# Mutating a minibinder against a CARDB domain-containing protein

The target is a CARDB domain-containing protein from Natrialbaceae.

Target sequence: MSNHNRRSLIAGGTSLITVGALASLTTVGARDDDSAEGELELSISAPDSVPVREGYADFLVTVTNHGDDPVSVPVVLEIAHIYDELETLELAPGESGNAYTSIEARSLGSGEHDWTVTADGEVETGTVTVESHEEYDEDREDLELTVHLLDGATARIQDGETTTRIGCDLTVFNHDDDPVSADGSFEIAGEREPISVELDGRESEYISTTVELERGEHEWTATIGDETETGTLVVIC

Starting minibinder: MERELLVKVIGLYEDDKDDEIYSLKLYEDDDKIFIEQIFGDGDYTIIEFPTLEQALKKVRFFRNYRKRR

Co-folded model of the target and the binder:
């Protein structure tokens, strides 16, 4: 089998499943400020590199309150020209919290970009490299269609209900430098929603629609231009 | 340890859009990955994803959709 799992930023050394275990592993590498002991421990999962075209730099920030008092922790990412306020975390003593953001690699441009994450006075820095894939487009399709709910996902109907409401989200991306227009549709459970996009070069369109589904397996089909994606959404009680 | 919240994203508010997704909560429970989609009227749907990467793609879409306003 030639399937290679592409590692997300989450797999880059931070376990999202067990935050407490990561905190115990990172205490040895303390870069403490002699002027004050930090009661907050900051751990960042971020990529070393991402491709410029389709890449995203995902930042998952974990903050642990080792102090005896509850704290309110604003979390901010700064990278290149971007200033992103992720979340303010409310942490009881001993508690950990997560804040997340995602930066399109295209917004950064090719090259190395220093980033800074600040969590109420605690600071971590790093670098992400946005890699250019010069001239690797010769057989690539002009449009890329991604359906964000799908293939193997299972939705659950609430107690006392007979249907569930599901957001069906699609991204269409134009890989070409020239503008493109295309038509298509999204179809699930006998409902068909027409789709029409007009995209400049390297532009994305984000499409969101909500459907109401009964219990069962629901095949869906999404098309745009010559691109087709299919899958199955399972709804259970 | 029960459910562990990994990511919470609050969506855009629009007039008269009760059926629009208001927020997403990505969490892990018993080694499984879930997204809770919460709508403007307080209704919600829980969706299990096969992998964290697939769930993060959904979260990423929602953040980008929100930013476009």
């Amino acid at each position: 089998m030639s399937n290679h799992n592409r590692r997300s930023l989450i797999a880059g050394g931070t376990s999202l499943i067990t935050v407490g275990a990561l905190a115990s592993l990172t205490t040895v590498g303390a870069r403490d400020d002699d002027s004050a002991e930090g009661e907050l421990e900051l751990s960042i999962s971020a990529p070393d590199s991402v491709p410029v075209r389709e890449g995203y730099a995902d930042f998952l920030v974990t903050v642990t309150n080792h102090g005896d008092d509850p704290v309110s922790v604003p979390v901010v990412l700064e990278i290149a020209h971007i200033y992103d306020e992720l979340e303010t975390l409310e942490l009881a003593p001993g508690e950990s919290g997560n804040a997340y953001t995602s930066i399109e690699a295209r917004s950064l441009g090719s090259g190395e970009h220093d980033w800074t994450v600040t969590a109420d006075g605690e600071v971590e820095t790093g670098t992400v490299t946005v890699e250019s894939h010069e001239e690797y487009d010769e057989d690539r399709e002009d449009l890329e269609l991604t359906v964000h709910l799908l293939d193997g996902a299972t939705a659950r109907i609430q107690d006392g209900e007979t249907t569930t409401r599901i957001g069906c989200d699609l991204t269409v991306f134009n890989h070409d430098d020239d503008p493109v227009s295309a038509d298509g549709s999204f179809e699930i459970a006998g409902e068909r929603e027409p789709i029409s996009v007009e995209l400049d070069g390297r532009e994305s369109e984000y499409i969101s629609t909500t459907v109401e589904l009964e219990r069962g397996e629901h095949e869906w089909t999404a098309t745009i231009g010559d691109e087709t994606e299919t899958g199955t959404l399972v709804v259970i009680c | 340890m029960e459910r562990e919240l990994l990511v919470k994203v609050i969506g855009l508010y629009e007039d008269d859009k009760d059926d629009e997704i208001y927020s997403l909560k990505l969490y892990e429970d018993d080694d499984k990955i879930f997204i809770e989609q919460i709508f403007g009227d307080g209704d919600y749907t829980i969706i299990e994803f096969p992998t964290l990467e697939q769930a993060l793609k959904k979260v990423r879409f929602f953040r980008n959709y929100r930013k476009r306003r």

All structures and effects described here are model predictions, and none has been checked by experiment.

## Step 1: F39Q+L56I+F61V

Binder F39, on strand 3, packed against target R165. In the binder's helix, L56 rested on target Y100, and F61 lay against target H148, D169, L170, Y206 and S208.

The calculation disfavored the combination, so the starting design remained the current lead. The binder shifted, Q39 and I56 only grazed the target, and V61 retained just H148 and Y206. Replacing broad aromatic rings with smaller groups probably sacrificed useful packing.

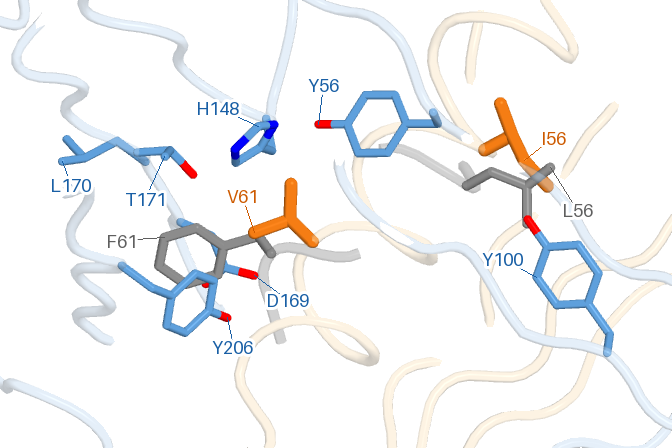
F61V and L56I near target Y100, H148 and Y206, with old side chains gray, new ones orange and target residues blue. These views use one predicted model apiece and draw its polar contacts as dashes; a bond that most other predictions lack is treated as absent in the text.

## Step 2: K8D+F39W+D43Y

Binder K8, on strand 1, brushed target E87. F39 and strand 4 residue D43 both packed on target R165, with D43 also forming a salt bridge to it.

These mutations were expected to help, and the design became the current lead. In a shifted pose, W39 covered target R165, I166 and T210 and hydrogen-bonded to T210. Y43 packed on R165 and bonded to the target's T163 backbone, while D8 made no lasting contact. Aromatic faces suit arginine's flat guanidinium group, which may have outweighed the lost salt bridge.

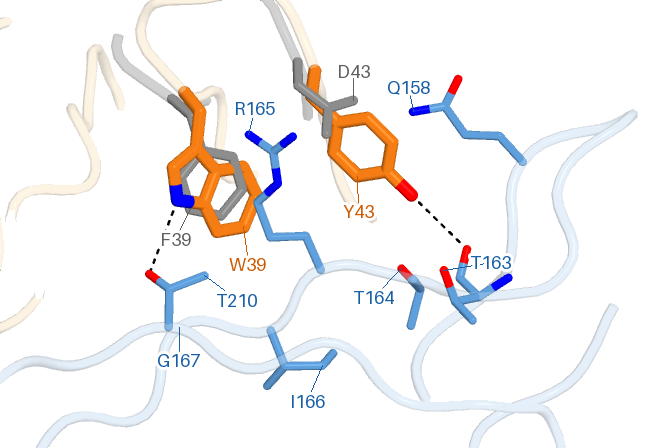
F39W and D43Y beside target T163, R165, I166 and T210.

## Step 3: D15N+D16K+R63Y

Binder loop residues D15 and D16 hydrogen-bonded to target T210 and S208, respectively. Helix residue R63 packed on target Y100 and T101 and bonded to T101.

The calculation was essentially indifferent, and the lead stood. N15 and K16 lost their contacts, while Y63 packed against target Y100, T101 and S102. Either the loop contributed little or gains elsewhere compensated.

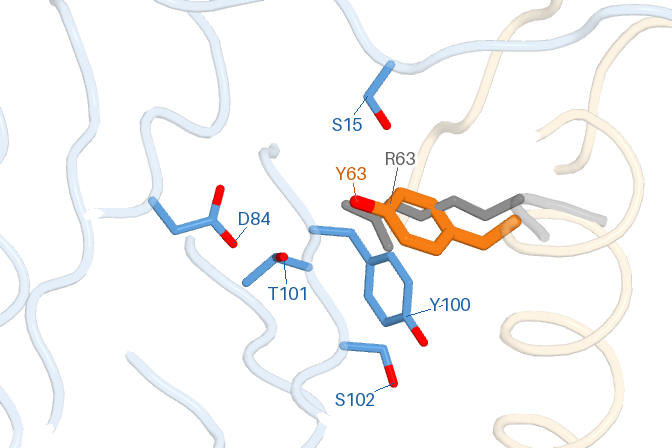
R63Y beside target Y100, T101 and S102.

## Step 4: L6F+D15L+L52Y

Binder L6, on strand 1, lightly touched target L60 and N98, and D15 bonded to target T210. Helix residue L52 had no regular partner.

No appreciable change was predicted, and the mutations were set aside. F6 reached target L16, but L15 and Y52 stayed clear of the target. Again, the contacts of D15 seemed replaceable.

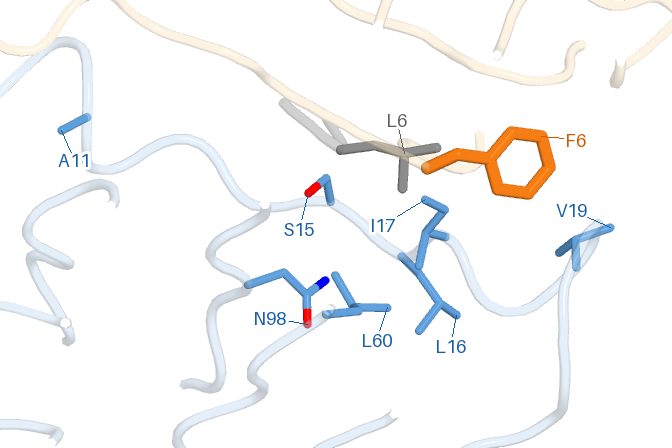
L6F near target L16, L60 and N98.

## Step 5: K17D+T45Q+L52M

Binder loop residue K17 formed a salt bridge with target E191. T45, on strand 4, hydrogen-bonded to target T164 and the R165 backbone, while L52 was unengaged.

This set was expected to hurt and was dropped. D17 lost contact, and M52 met target V19. Q45 kept T164 but exchanged the target's R165 backbone for that of R156. The charge reversal or the longer side chain at 45 could have been responsible.

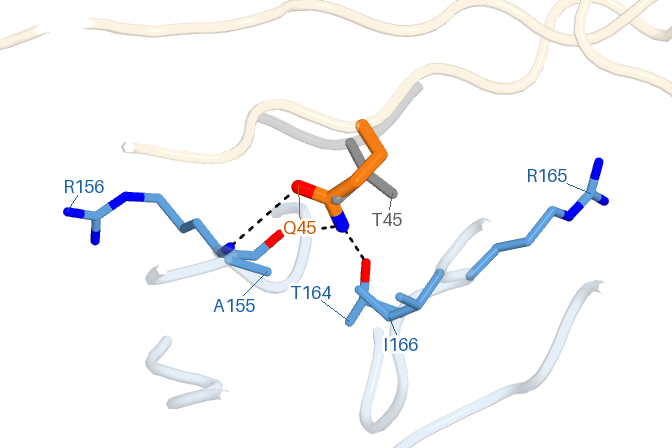
T45Q among target R156, T164, R165 and I166.

## Step 6: K17I+E53G+K58R

Binder K17 paired with target E191, and helix residue E53 touched target S2. K58, also helical, packed on target H148, bonded to the G167 backbone and formed a salt bridge with D169.

The current lead was favored over this variant. R58 preserved the polar interactions but not the H148 packing, I17 gave up its salt bridge, and G53 touched nothing consistently. Glycine may also have loosened the helix.

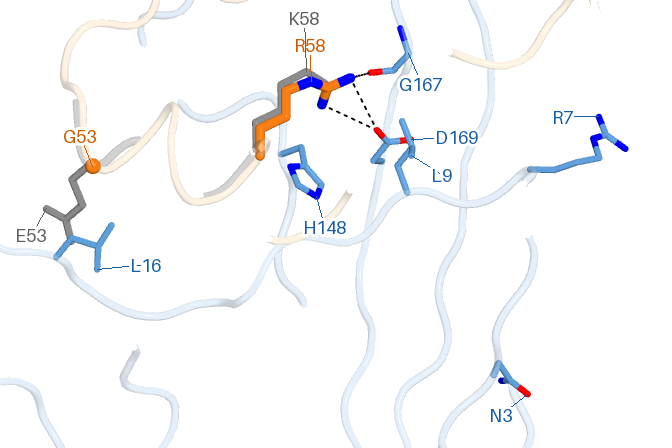
K58R and E53G with target H148, G167 and D169.

## Step 7: Y43W+Y44R+K58I

On binder strand 4, Y43 bonded to the target's T163 backbone and Y44 packed on target Q158. K58 engaged target H148, G167 and D169.

The variant was disfavored and discarded. W43 packed on target Q158, E161 and R165 but lacked the T163 bond, and R44 kept only a backbone bond to Q158. I58 retained H148 alone. Hydrophobic bulk apparently could not replace well-placed polar groups.

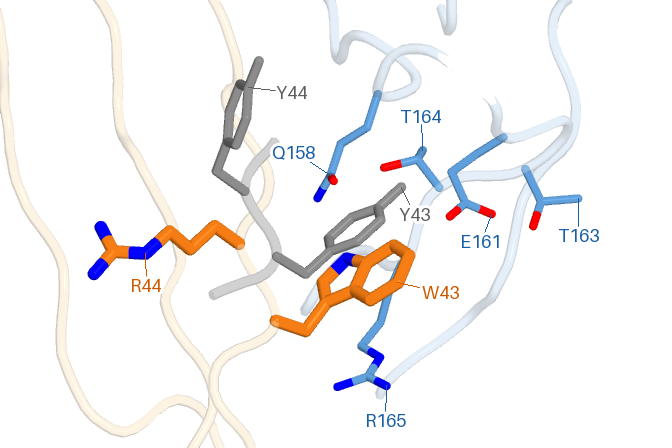
Y43W and Y44R near target Q158, E161, T163 and R165.

## Step 8: L6E+D16E+E48F

Binder L6 skimmed target L60 and N98, and D16 bonded to target S208. E48, on strand 4, paired backbone to backbone with target T154.

The calculation disfavored these mutations, leaving the lead unchanged. E6 made a backbone bond to target R7, E16 disengaged, and F48 kept its pairing while adding packing on target R156. Binder Y43 lost its bond to target T163 as the pose moved, but the contacts offered no clear explanation.

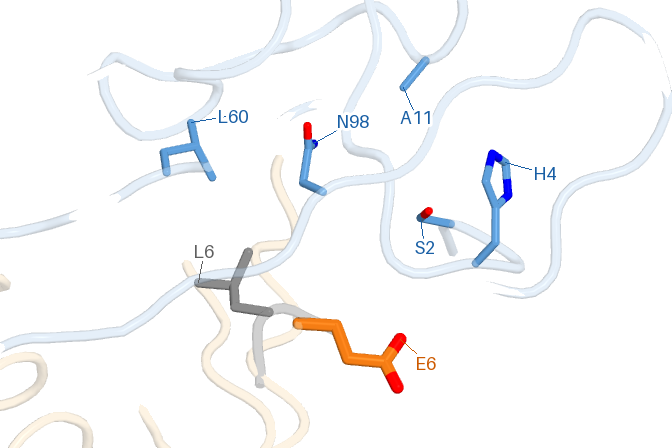
L6E near target L60 and N98.

## Step 9: D15Q+W39D+Y44S

Binder D15 bonded to target T210, W39 spanned target R165, I166 and T210, and Y44 lay against target Q158.

Together, the replacements were expected to hurt, and none was kept. Q15 detached, D39 made only a salt bridge with target R165, and S44 retained just its backbone bond. Charge pairing was probably a poor substitute for aromatic coverage here.

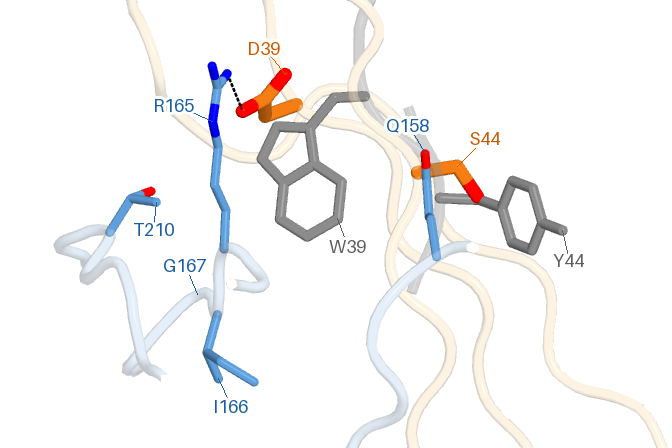
W39D and Y44S with target Q158, R165, I166 and T210.

## Step 10: Y13M+D16R+K57S

In the binder's loop, Y13 had no stable partner, while D16 contacted target I207 and S208. Helix residue K57 barely reached target H148.

The calculation favored this design, which became the current lead. Neither M13 nor R16 held on to the target, but S57 hydrogen-bonded to target H148 through both backbone and side chain. A short hydroxyl-bearing residue plausibly fitted the histidine better than a long lysine, although its contribution was not isolated.

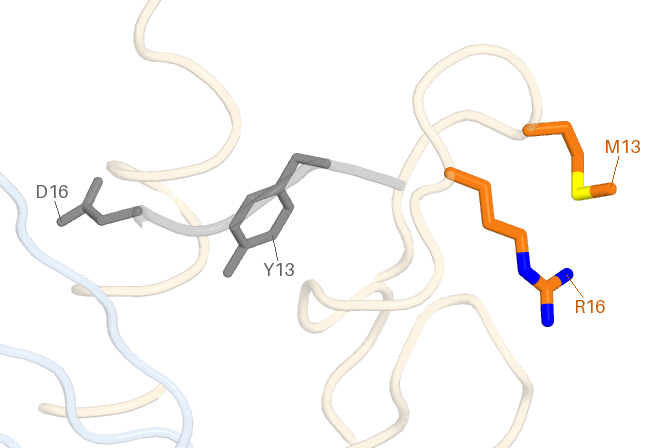
D16R and Y13M, with the old binder superimposed on the new pose and no target residue near enough to show.

## Step 11: F49L+R60L+F61I

Binder F49, on strand 4, grazed target H148 and A153. Helix residue R60 packed on target Y56 and S102 and formed a salt bridge with target D58. F61 filled the patch stretching from target H148 to S208.

This trio was disfavored and left behind. L49 packed on target L150 and A153, L60 stayed in contact without the salt bridge, and I61 touched only target Y56 and H148. Binder S57 also lost its bonds, suggesting that the helix had become less well seated.

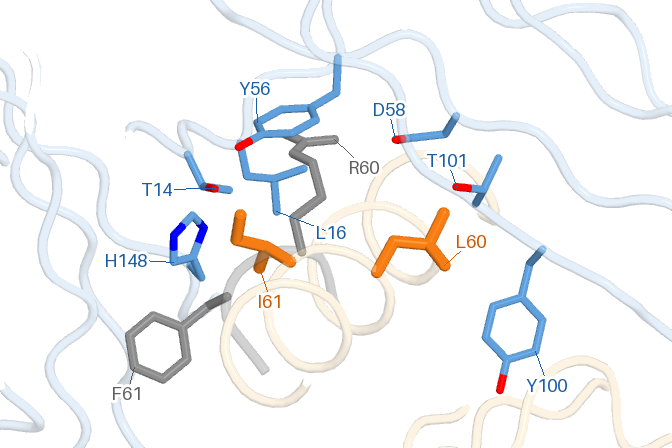
F61I and R60L near target Y56, D58, Y100 and H148.

## Step 12: L5E+R63K+R68K

Binder L5, on strand 1, made a backbone bond to target N98. R63 engaged target Y100 and T101, and R68, near the binder's end, packed on target Y206.

The predicted effect was about neutral, so the lead was retained. E5 lost its bond and K63 kept only Y100, while K68 added a salt bridge to target E203. Gains and losses may have cancelled.

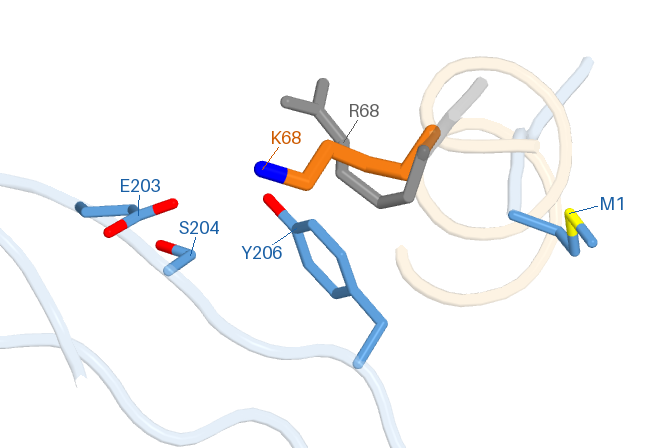
R68K beside target E203 and Y206.

## Step 13: E4I+L52Y+Y65W

Binder E4, on strand 1, and L52 lacked persistent contacts. Helix residue Y65 packed on target Y206 and S208.

The calculation showed no real preference, and the lead stayed. I4 remained free, Y52 brushed target L9, and W65 kept the tyrosine's partners. Either aromatic side chain seemed adequate at 65.

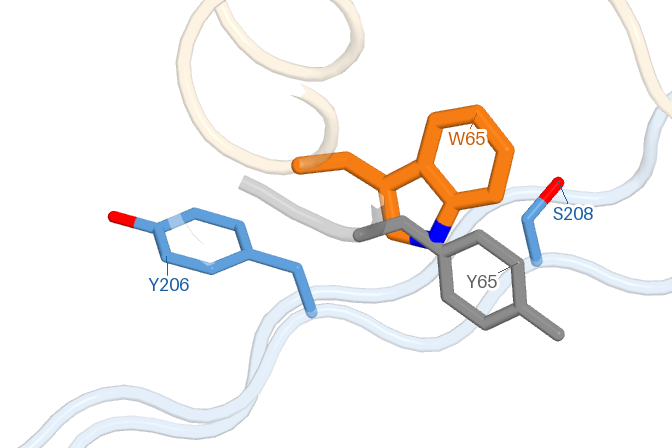
Y65W against target Y206 and S208.

## Step 14: L6K+F61L+N64T

Binder L6 lay loosely beside target L60 and N98. F61 occupied its broad patch, and helix residue N64 packed on target Y206.

The mutations were expected to hurt and were not adopted. K6 packed on target L60 and N98, but L61 kept only H148 and Y206, and T64 left Y206. Leucine, like valine and isoleucine, seemed unable to reproduce the phenyl ring's reach.

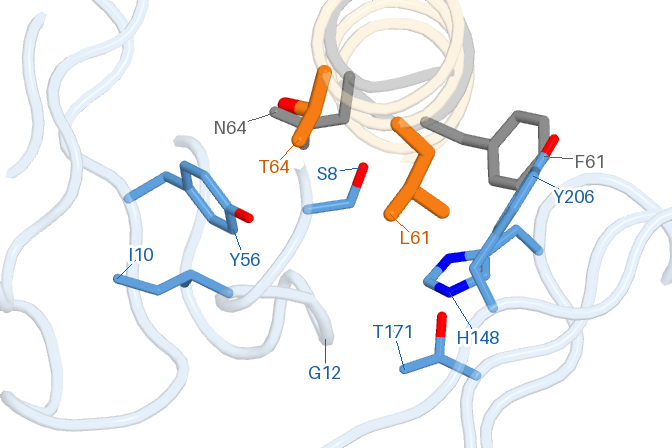
F61L and N64T near target Y56, H148 and Y206.

## Step 15: Q37Y+T45D+S57Y

Binder Q37, on strand 3, lightly touched target R165, I166 and G167. T45 bonded to target T164 and R165, and S57 to target H148.

The calculation strongly disfavored this variant, and the lead held. Y37 made no stable contact, D45 lost the R165 backbone bond, and Y57 kept only its backbone bond to H148. Losing both small hydroxyl residues may have disturbed closely fitted sites on strand and helix at once.

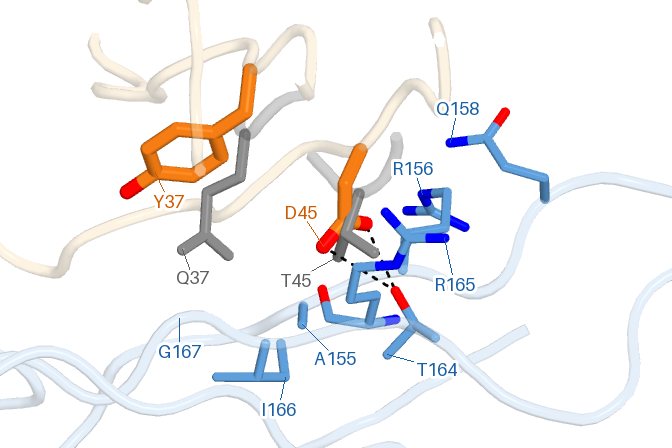
T45D and Q37Y near target T164, R165, I166 and G167.

## Step 16: Q54F+F61L+N64Y

Binder helix residue Q54 packed on target L150, while F61 and N64 shared target Y206.

This combination was expected to hurt and was rejected. F54 retained L150, L61 again held only target H148 and Y206, and Y64 disengaged. Binder S57 and K58 also lost target H148. Aromatic rings elsewhere on the helix apparently could not make up for the one removed at 61.

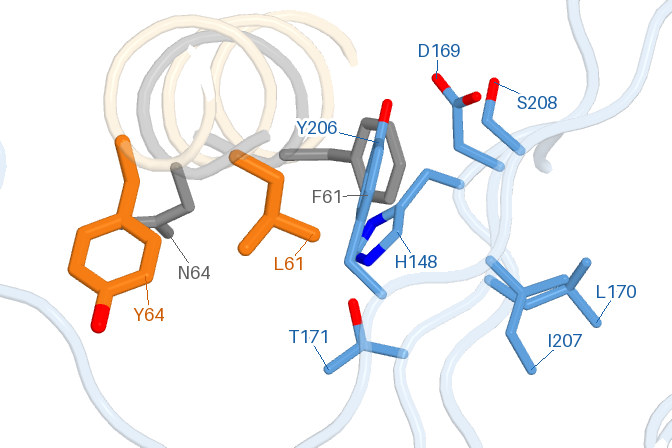
F61L and N64Y with target H148, D169, L170 and Y206.

## What the target wants from a binder

The best design came from step 10 and carried K8D+Y13M+D16R+F39W+D43Y+K57S. The calculation strongly favored it over the start and modelled its interface confidently.

Final sequence: MERELLVDVIGLMEDRKDDEIYSLKLYEDDDKIFIEQIWGDGYYTIIEFPTLEQALSKVRFFRNYRKRR

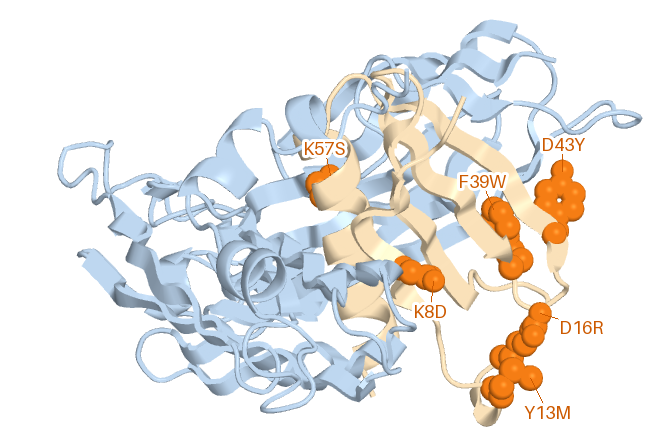
The final complex, with the target pale blue, the binder pale orange and side chains that differ from the start as orange spheres.

Because mutations always came in groups, individual preferences are inferences. On the binder's sheet, the predictions favor backbone pairing of I46 and E48 with target R156 and T154, aromatic W39 and Y43 against target R165, and Y44 against target Q158. A small hydroxyl side chain at binder position 45 suits target T164 and R165.

On the binder's helix, they favor F61 across the patch formed by target H148, D169, L170 and Y206 to S208, with a compact S57 beside target H148. Binder K58 and R60 supply positive charges for target D169 and D58, respectively, while binder V7, L56 and V59 pack on target Y100. Binder positions 15, 16, 63 and 65 appear more tolerant.

The predictions argue against aliphatic replacements for binder F61, smaller polar residues at 39, loss of the ring at 44, and replacement of T45 or K58. Bulk at 57 and removal of the charge at 60 also appeared only in disfavored designs.